Interviewer: The target is phosphopantetheine adenylyltransferase from the Terrabacteria group: MRALFPGSFDPVTQGHQDVLRRAALLFDEVVVCVMSNPNKSGRFPVAERLELLRAAATDLSNVTVDSHTGGLLVDYCRDRGIDVVIRGVRGGADLDYELPMARMNHELAGVETFFIAADPSLAHISSTLVTTMNQQGRVPER

The starting minibinder is: DDFLDRFFGYNSKEGIKEAFKRLYNMGKIDGKELDKLKDFLEKAENSENFEELLKDFLPDFFKDIFKRFDQ

Predicted starting complex, target first:
Amino acid sequence: MRALFPGSFDPVTQGHQDVLRRAALLFDEVVVCVMSNPNKSGRFPVAERLELLRAAATDLSNVTVDSHTGGLLVDYCRDRGIDVVIRGVRGGADLDYELPMARMNHELAGVETFFIAADPSLAHISSTLVTTMNQQGRVPER
Amino acid sequence: DDFLDRFFGYNSKEGIKEAFKRLYNMGKIDGKELDKLKDFLEKAENSENFEELLKDFLPDFFKDIFKRFDQ
């Protein structure tokens, strides 16, 4: 089964890496994909986001890193043979938005959504620590 | 890391229109729901806070639509 882990990854966090590693243990293949809106520039260039993701996935042999702009998620899934979309969920507020989207994707194209319960301690990494990590390049580069 | 970063393809007027057009053509929603969407998109036209308006609109709109799927 081939799964998609989509996100902005702007930049990739420890919470994202935790979800990715757990997904890589459960699925035959995982595509982690930077999804960007062409009308929104974000904090980091897509090329830098991809470099950080590749570094984070170095030891995960069944993970592929991709980027994509525009179009519907379900069309990306169809075009790449994706069976399941993975979403990290930290609490009920996330579900208020994630459940309607999971239902929509299923109604549009039969795409299933697999929710991974995210570690709450990783969701509370301080803004100072995140800013320091981004400024210092704390995620390994090649 | 927020709601709209997760809504790839649905956080633009073009993506939302395409998705709901498909649902209407499949018989999953009717013209009433399409009219609500059209009214929202017109109100949000050229809004600098389109993503915030969308974030407030979609969850309740989807809940109403998905009740119909349970028939």
């Amino acid at each position: 089964m081939r799964a998609l882990f989509p996100g902005s990854f702007d930049p990739v966090t420890q919470g994202h890496q935790d979800v990715l590693r757990r997904a890589a243990l459960l699925f035959d293949e995982v595509v982690v994909c930077v999804m960007s809106n062409p009308n929104k520039s974000g904090r980091f260039p897509v090329a830098e986001r991809l470099e950080l993701l590749r570094a984070a996935a170095t030891d995960l042999s069944n993970v592929t890193v991709d980027s994509h702009t525009g179009g519907l998620l379900v069309d990306y899934c169809r075009d790449r043979g994706i069976d399941v979309v993975i979403r990290g969920v930290r609490g009920g507020a996330d579900l208020d938005y994630e459940l309607p989207m999971a239902r929509m994707n299923h109604e549009l194209a039969g795409v299933e959504t697999f929710f991974i319960a995210a570690d709450p301690s990783l969701a509370h990494i301080s803004s100072t620590l995140v800013t320091t990590m981004n400024q210092q390049g704390r995620v390994p580069e090649r | 890391d927020d709601f709209l970063d997760r809504f790839f393809g649905y956080n633009s007027k073009e993506g939302i229109k395409e998705a709901f057009k498909r649902l209407y053509n499949m018989g999953k929603i009717d013209g009433k729901e399409l009219d609500k969407l059209k009214d929202f998109l017109e109100k949000a036209e050229n809004s600098e806070n389109f993503e915030e308006l969308l974030k407030d609109f979609l969850p309740d709109f989807f809940k109403d639509i998905f009740k119909r799927f349970d028939q």

Designer: All structures and effects on binding here are computed predictions, not measurements.

Interviewer: Is the first candidate, K55→R, a stronger binder than the start?

Designer: No, it's predicted to bind about as well. K55, in binder helix 4, rests against target Y97, while arginine finds no lasting partner, so that contact seems dispensable. The start remains the reference, the design to beat.

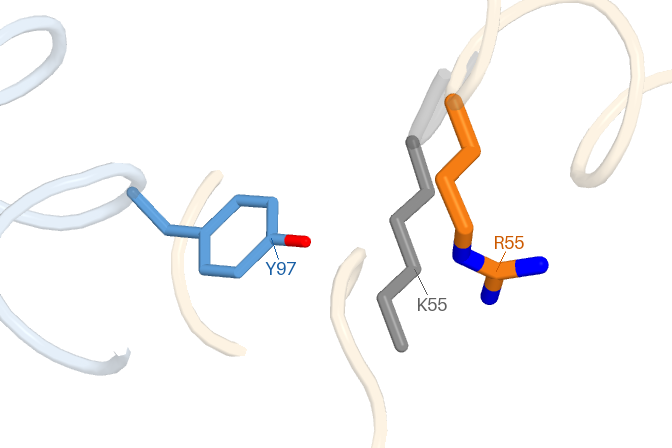
K55→R beside target Y97, with the old side chain gray, the new one orange and the target blue. The close-ups each come from a single predicted structure, whose polar contacts are dashed; the text goes by what most predictions agree on, which may be fewer bonds.

Interviewer: Is F3→M + R22→I harmful or helpful?

Designer: Neither, by the prediction. In helix 1, methionine keeps phenylalanine's contact with target Y97. In helix 2, isoleucine still meets target L108 but cannot form arginine's salt bridge to D75. The binder also shifts, obscuring each substitution's effect. Neither is kept.

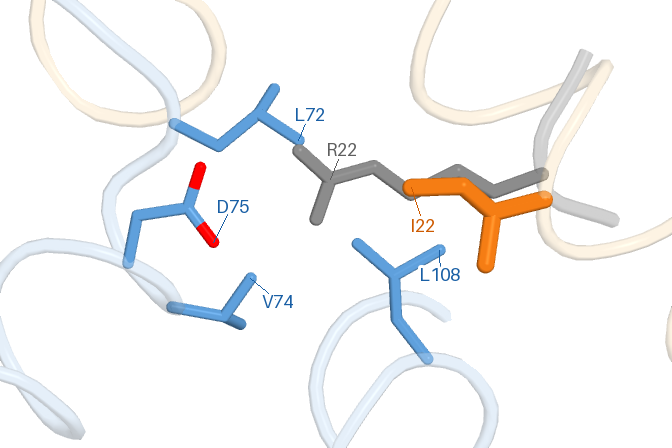
R22→I with target L72, V74, D75 and L108.

Interviewer: True or false: the F7→L variant binds less tightly than the reference.

Designer: False; predicted binding is roughly equal, so F7 stays. Both side chains reach from helix 1 to target M101, suggesting a smaller hydrophobic group suffices in this pose.

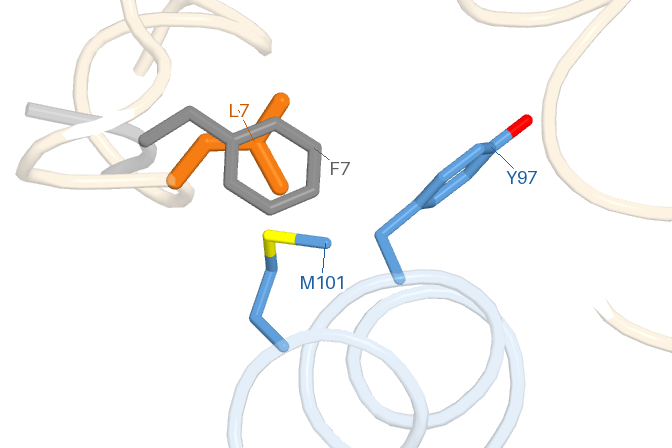
F7→L with target Y97 and M101.

Interviewer: Is the D5→Q + R6→N variant a stronger binder?

Designer: Yes, it's predicted to be stronger, and becomes the reference. Helix 1 gives up salt bridges to target K40 and D94 and a hydrogen bond to S8, but also sheds a positive charge near target R90. The new Q5 hydrogen-bonds to the backbone of target M35, while binder N6 only grazes the surface.

The binder settles differently: its F7 forms a backbone hydrogen bond with target L73, and its Y10 moves from target L72, M101 and M104 to N37, P38 and T69. Neutral amides may permit a better fit, though neither substitution can be credited alone.

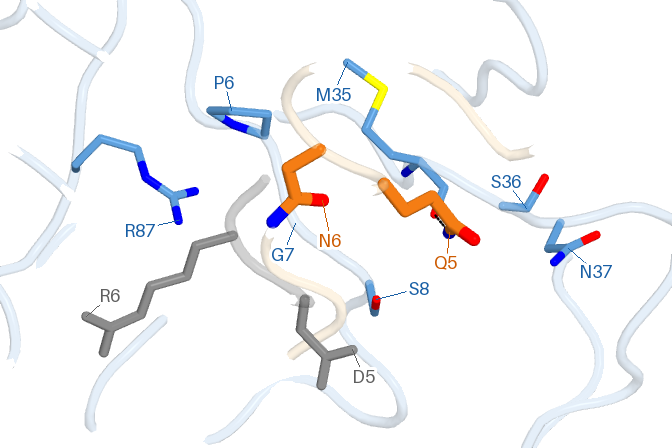
D5→Q + R6→N near target S8, M35, N37 and R87, with the old binder overlaid on the new pose.

Interviewer: Does Y10→F + F20→V harm or help?

Designer: Neither, the prediction suggests, and the pair is dropped. At binder loop position 10, phenylalanine keeps tyrosine's contacts with target N37, P38 and T69, so the hydroxyl looks optional. In helix 2, valine loses F20's contact with target M104 at no evident net cost.

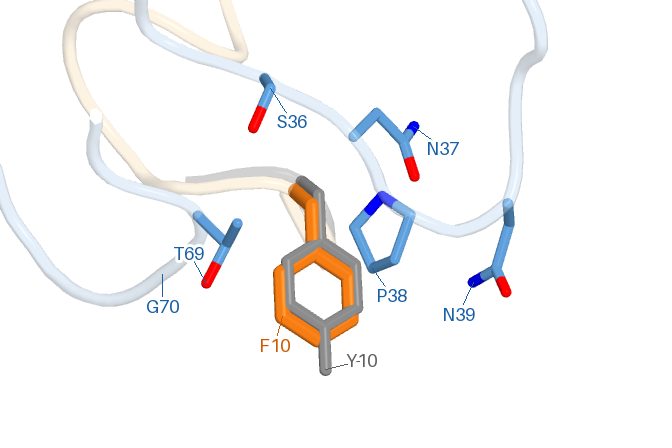
Y10→F with target N37, P38 and T69.

Interviewer: True or false: L23→R loosens binding.

Designer: True, predicted binding is far weaker. L23, in binder helix 2, lies against target E107 and L108. Arginine might seem a match for the glutamate, but the variant has no reliable placement. Perhaps a long, charged side chain disrupts the nonpolar packing.

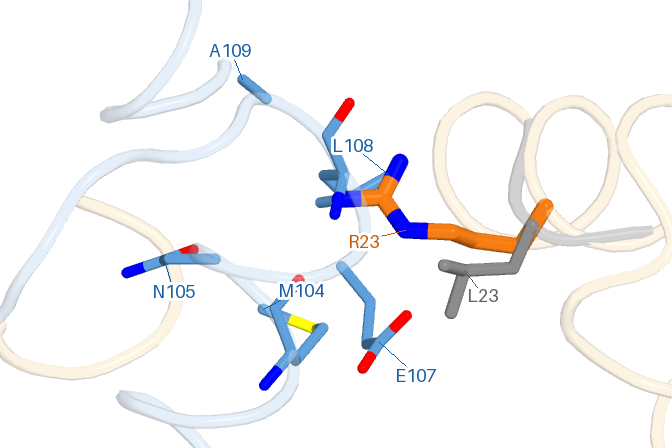
L23→R overlaid on the earlier pose, near target M104, E107 and L108.

Interviewer: Does Y10→P make a stronger binder?

Designer: No, it's predicted to be weaker. Proline meets target M35, S36 and H68 through G70, and its backbone bonds to N37. However, the hydrogen bonds from binder Q5 and F7 to target M35 and L73 disappear. Proline's constrained backbone may pull the neighbouring residues out of register.

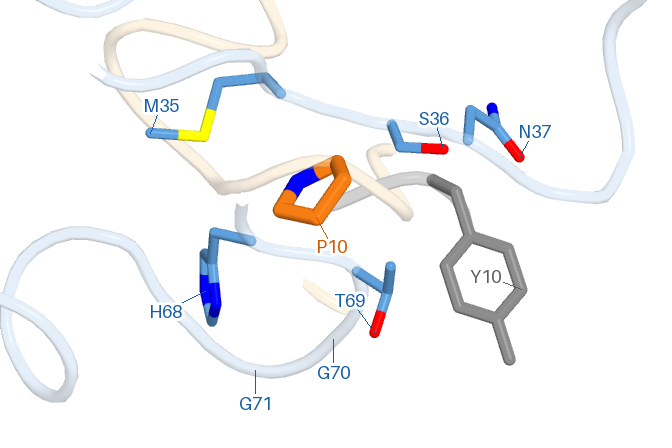
Y10→P with target M35, N37, H68 and T69.

Interviewer: Is Q5→I + F7→M harmful or helpful?

Designer: Harmful, by the prediction. Methionine preserves F7's contacts with target L73, R87 and M101. Isoleucine touches target M35 and N37, but its side chain cannot make glutamine's hydrogen bond. That loss is a plausible cause, though removing the aromatic ring could also matter.

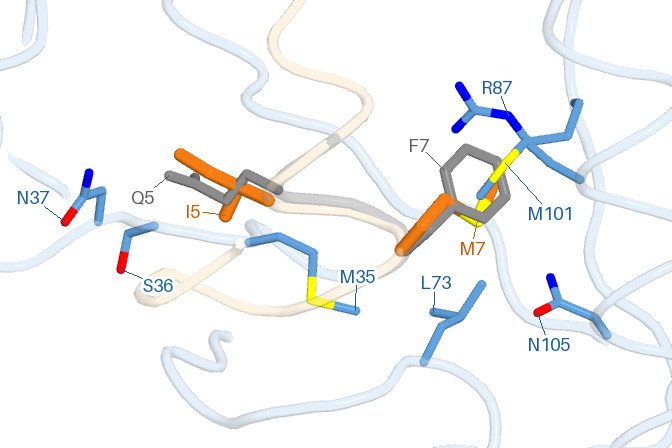
Q5→I + F7→M with target M35, N37, L73, R87 and M101.

Interviewer: True or false: the D2→Y + L23→H variant binds less tightly.

Designer: True, it's expected to bind far less tightly. Tyrosine removes the charge that pairs binder D2 with target K40, and histidine replaces the leucine against target E107 and L108. No trustworthy pose emerges. The earlier arginine result casts suspicion on position 23, but this candidate doesn't isolate it.

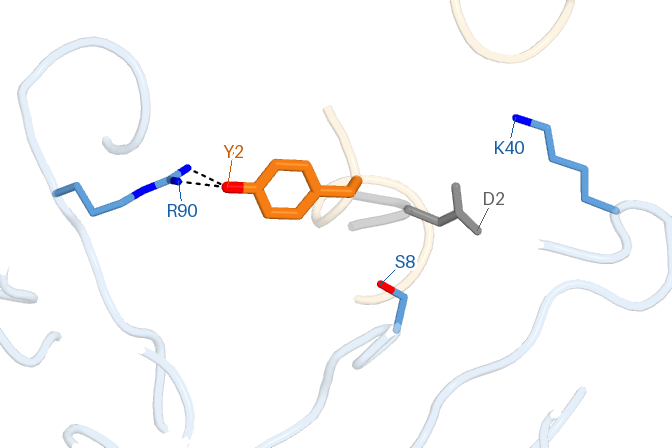
D2→Y with target S8, K40 and R90.

Interviewer: Is the F62→L variant a stronger binder?

Designer: Yes, stronger in the prediction, and it's the new reference. Leucine in helix 4 covers the same target residues as phenylalanine: P100, M101 and M104. Meanwhile, binder L58, K63 and F66 gain contacts with target M101, P100 and E107, respectively. The smaller side chain probably lets the helix sit more snugly on this hydrophobic patch.

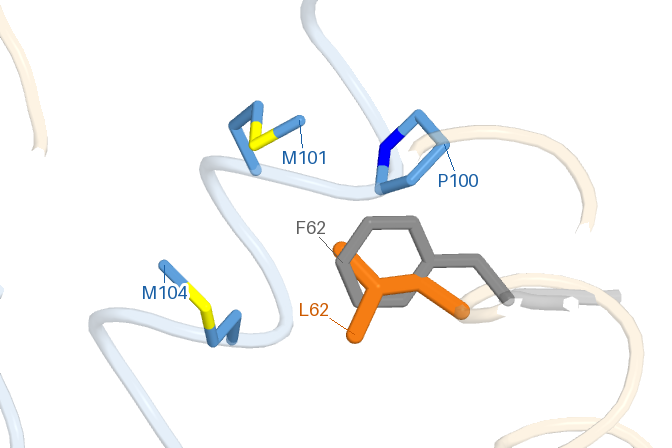
F62→L with target P100, M101 and M104.

Interviewer: Is the same exchange one turn along, F66→L, harmful or helpful?

Designer: Harmful, the prediction says. The binder's ring spans target R103, M104 and E107, whereas leucine reaches only R103. Here the breadth of phenylalanine seems useful, so it stays.

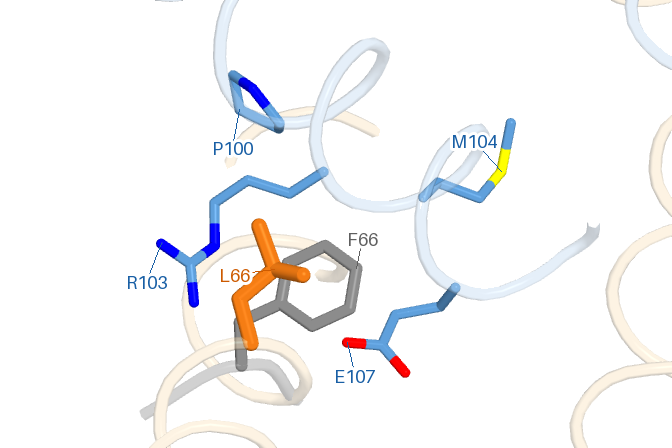
F66→L with target P100, R103, M104 and E107.

Interviewer: True or false: E18→P weakens binding.

Designer: True, modelled binding is weaker. Binder E18 only brushes target L72, and proline makes no persistent contact. But binder F8 loses target L72, and binder G9 loses its backbone hydrogen bond to target G71. Lacking an amide hydrogen, proline may distort helix 2 and disturb the nearby loop.

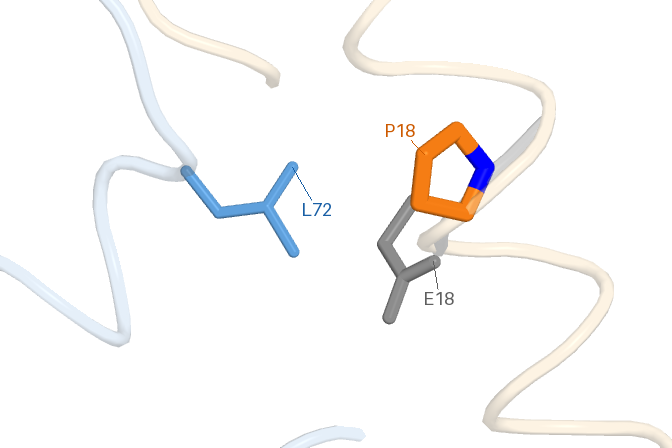
E18→P with target L72.

Interviewer: Does D2→N give a stronger binder?

Designer: No, it's expected to bind about as well, so D2 stays. Near the binder's N-terminus, aspartate hydrogen-bonds to target S8 and pairs with K40, while asparagine hardly reaches either. Those interactions apparently add little, perhaps because water competes for them.

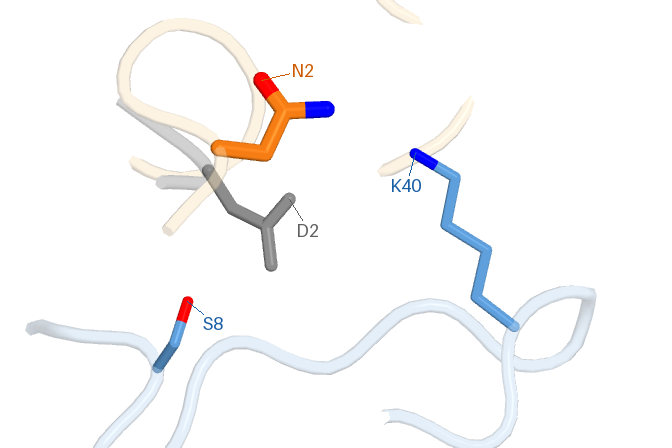
D2→N with target S8 and K40.

Interviewer: Is L58→N harmful or helpful?

Designer: Very harmful, according to the prediction. Leucine in helix 4 leans on target M101, while asparagine holds no stable contact, and the distant bond from binder Q5 to target M35 goes too. A polar amide probably suits this greasy spot poorly and may unsettle the binder's own packing.

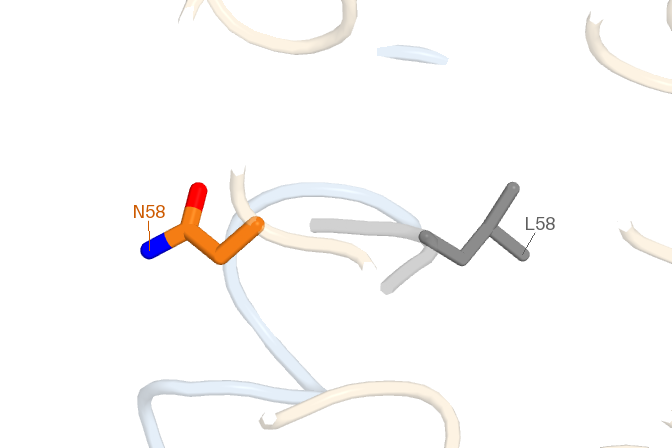
L58→N, with the old binder overlaid on the new pose and no target residue close enough to draw.

Interviewer: True or false: the L23→G variant binds less tightly than the reference.

Designer: True, its computed binding is weaker. Glycine loses target E107 and scarcely reaches L108, and binder F7 and G9 lose their backbone bonds to the target. Since removing the side chain also hurts, leucine likely supplies useful nonpolar bulk and helix stability.

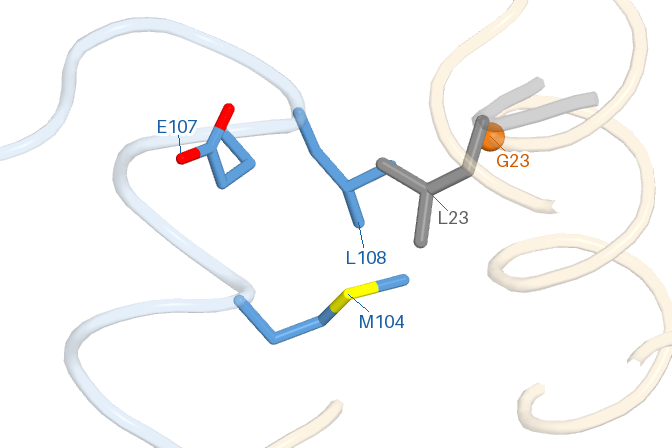
L23→G with target M104, E107 and L108.

Interviewer: Is the P59→V variant a stronger binder?

Designer: Yes, it's predicted to be stronger, and takes over as the reference. Valine keeps proline's contact with target Y97, binder D56 gains a hydrogen bond to that tyrosine, and binder D2 gains packing against target S8. Restoring a backbone amide hydrogen may let helix 4 adopt a more suitable shape.

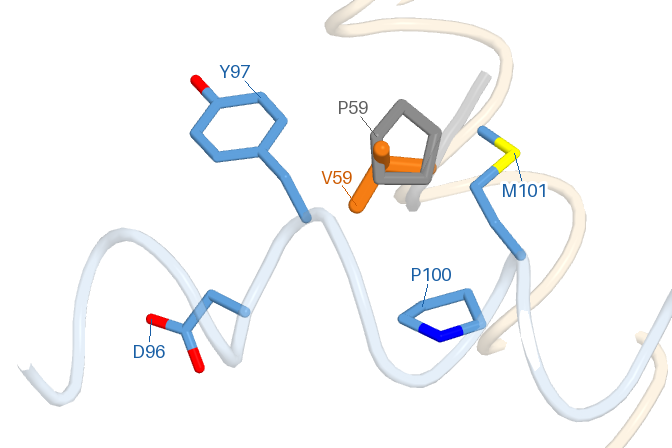
P59→V with target D96, Y97, P100 and M101.

Interviewer: Does F7→Y harm or help?

Designer: Neither, in the prediction, so F7 remains. Tyrosine keeps the contacts with target L73 and M101 and adds hydrogen bonds to R87 and E98. These may merely repay the cost of stripping water from its hydroxyl.

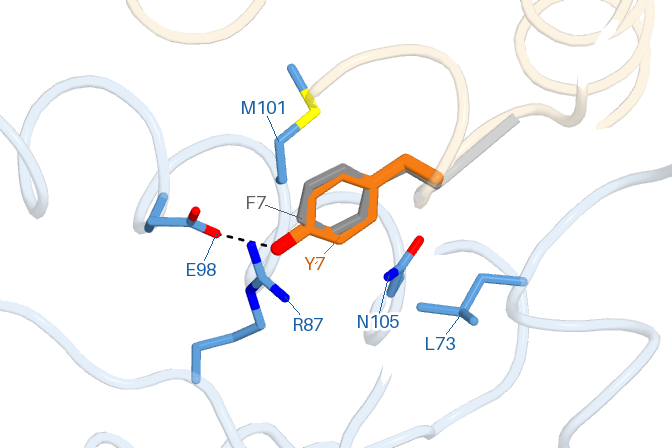
F7→Y with target L73, R87, E98 and M101.

Interviewer: True or false: Y10→P weakens binding in this newer reference.

Designer: True, predicted binding drops again. Proline makes the same contacts as before, giving up target P38, while binder F7 and F8 lose target L73 and L72, respectively. Losing the backbone bond to L73 both times suggests that proline misaligns this stretch.

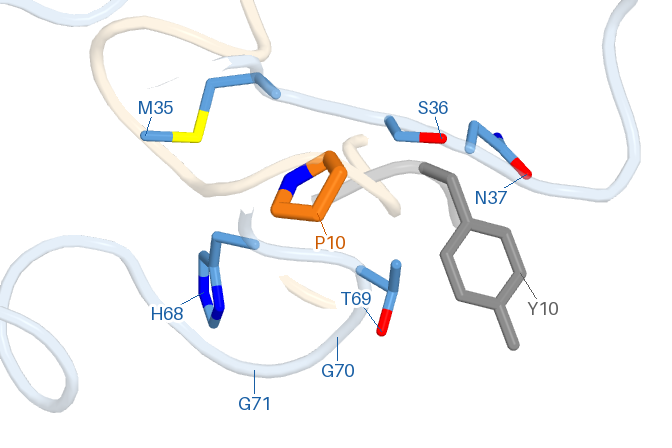
Y10→P with target M35, S36, N37, T69 and G70.

Interviewer: Is the F7→Y + M26→K variant a stronger binder?

Designer: No, it's modelled to bind about as well, and isn't kept. Tyrosine again bonds to target R87 and E98. In helix 2, lysine rests on target L108, which methionine only skimmed, and binder Q5 gains a hydrogen bond to target N37. The added contacts don't explain the unchanged result.

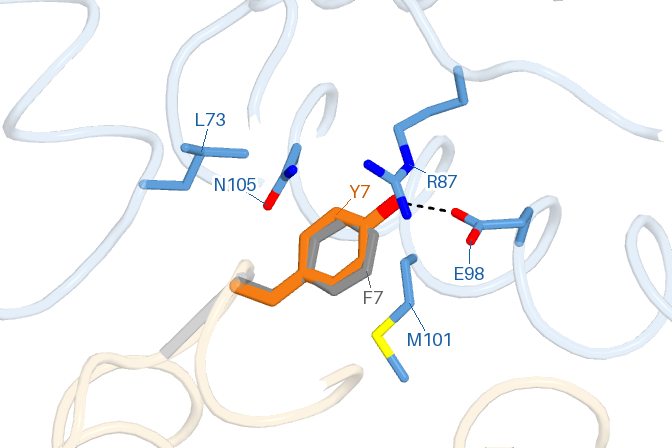
F7→Y with target L73, R87, E98, M101 and N105.

Interviewer: Which design comes out best overall?

Designer: The one carrying D5→Q + R6→N + P59→V + F62→L, predicted to bind far better than the start, with a confidently modelled interface: DDFLQNFFGYNSKEGIKEAFKRLYNMGKIDGKELDKLKDFLEKAENSENFEELLKDFLVDFLKDIFKRFDQ

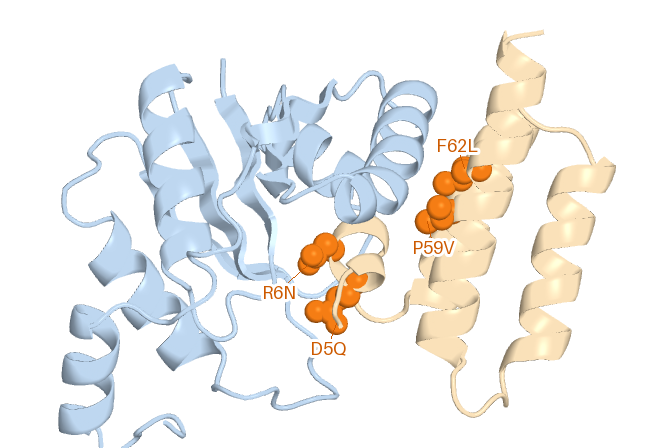
The final complex, with the target pale blue, the binder pale orange and the substituted side chains as orange spheres.

Interviewer: What does this target want from a binder?

Designer: The predictions favor hydrophobic cover over the target's Y97, P100, M101, M104 and L108, supplied by binder F3, F7, F8, L23, L58, V59, L62 and F66. Size depends on the position: leucine beats phenylalanine at 62, the reverse holds at 66, and valine beats proline at 59.

They also favor hydrogen bonds to the target's backbone, from binder Q5 to M35, F7 to L73 and G9 to G71. That arrangement goes with neutral amides at binder positions 5 and 6, taken as a pair, and an aromatic ring at 10. Salt bridges from binder R22, K28 and D70 to target D75, E107 and R103 line the edge, but extra polar contacts, such as tyrosine's at binder position 7, bring no clear predicted gain.

In the binder, the predictions argue against proline at 10 or 18, asparagine at 58, and replacing leucine 23 with a charged residue or glycine.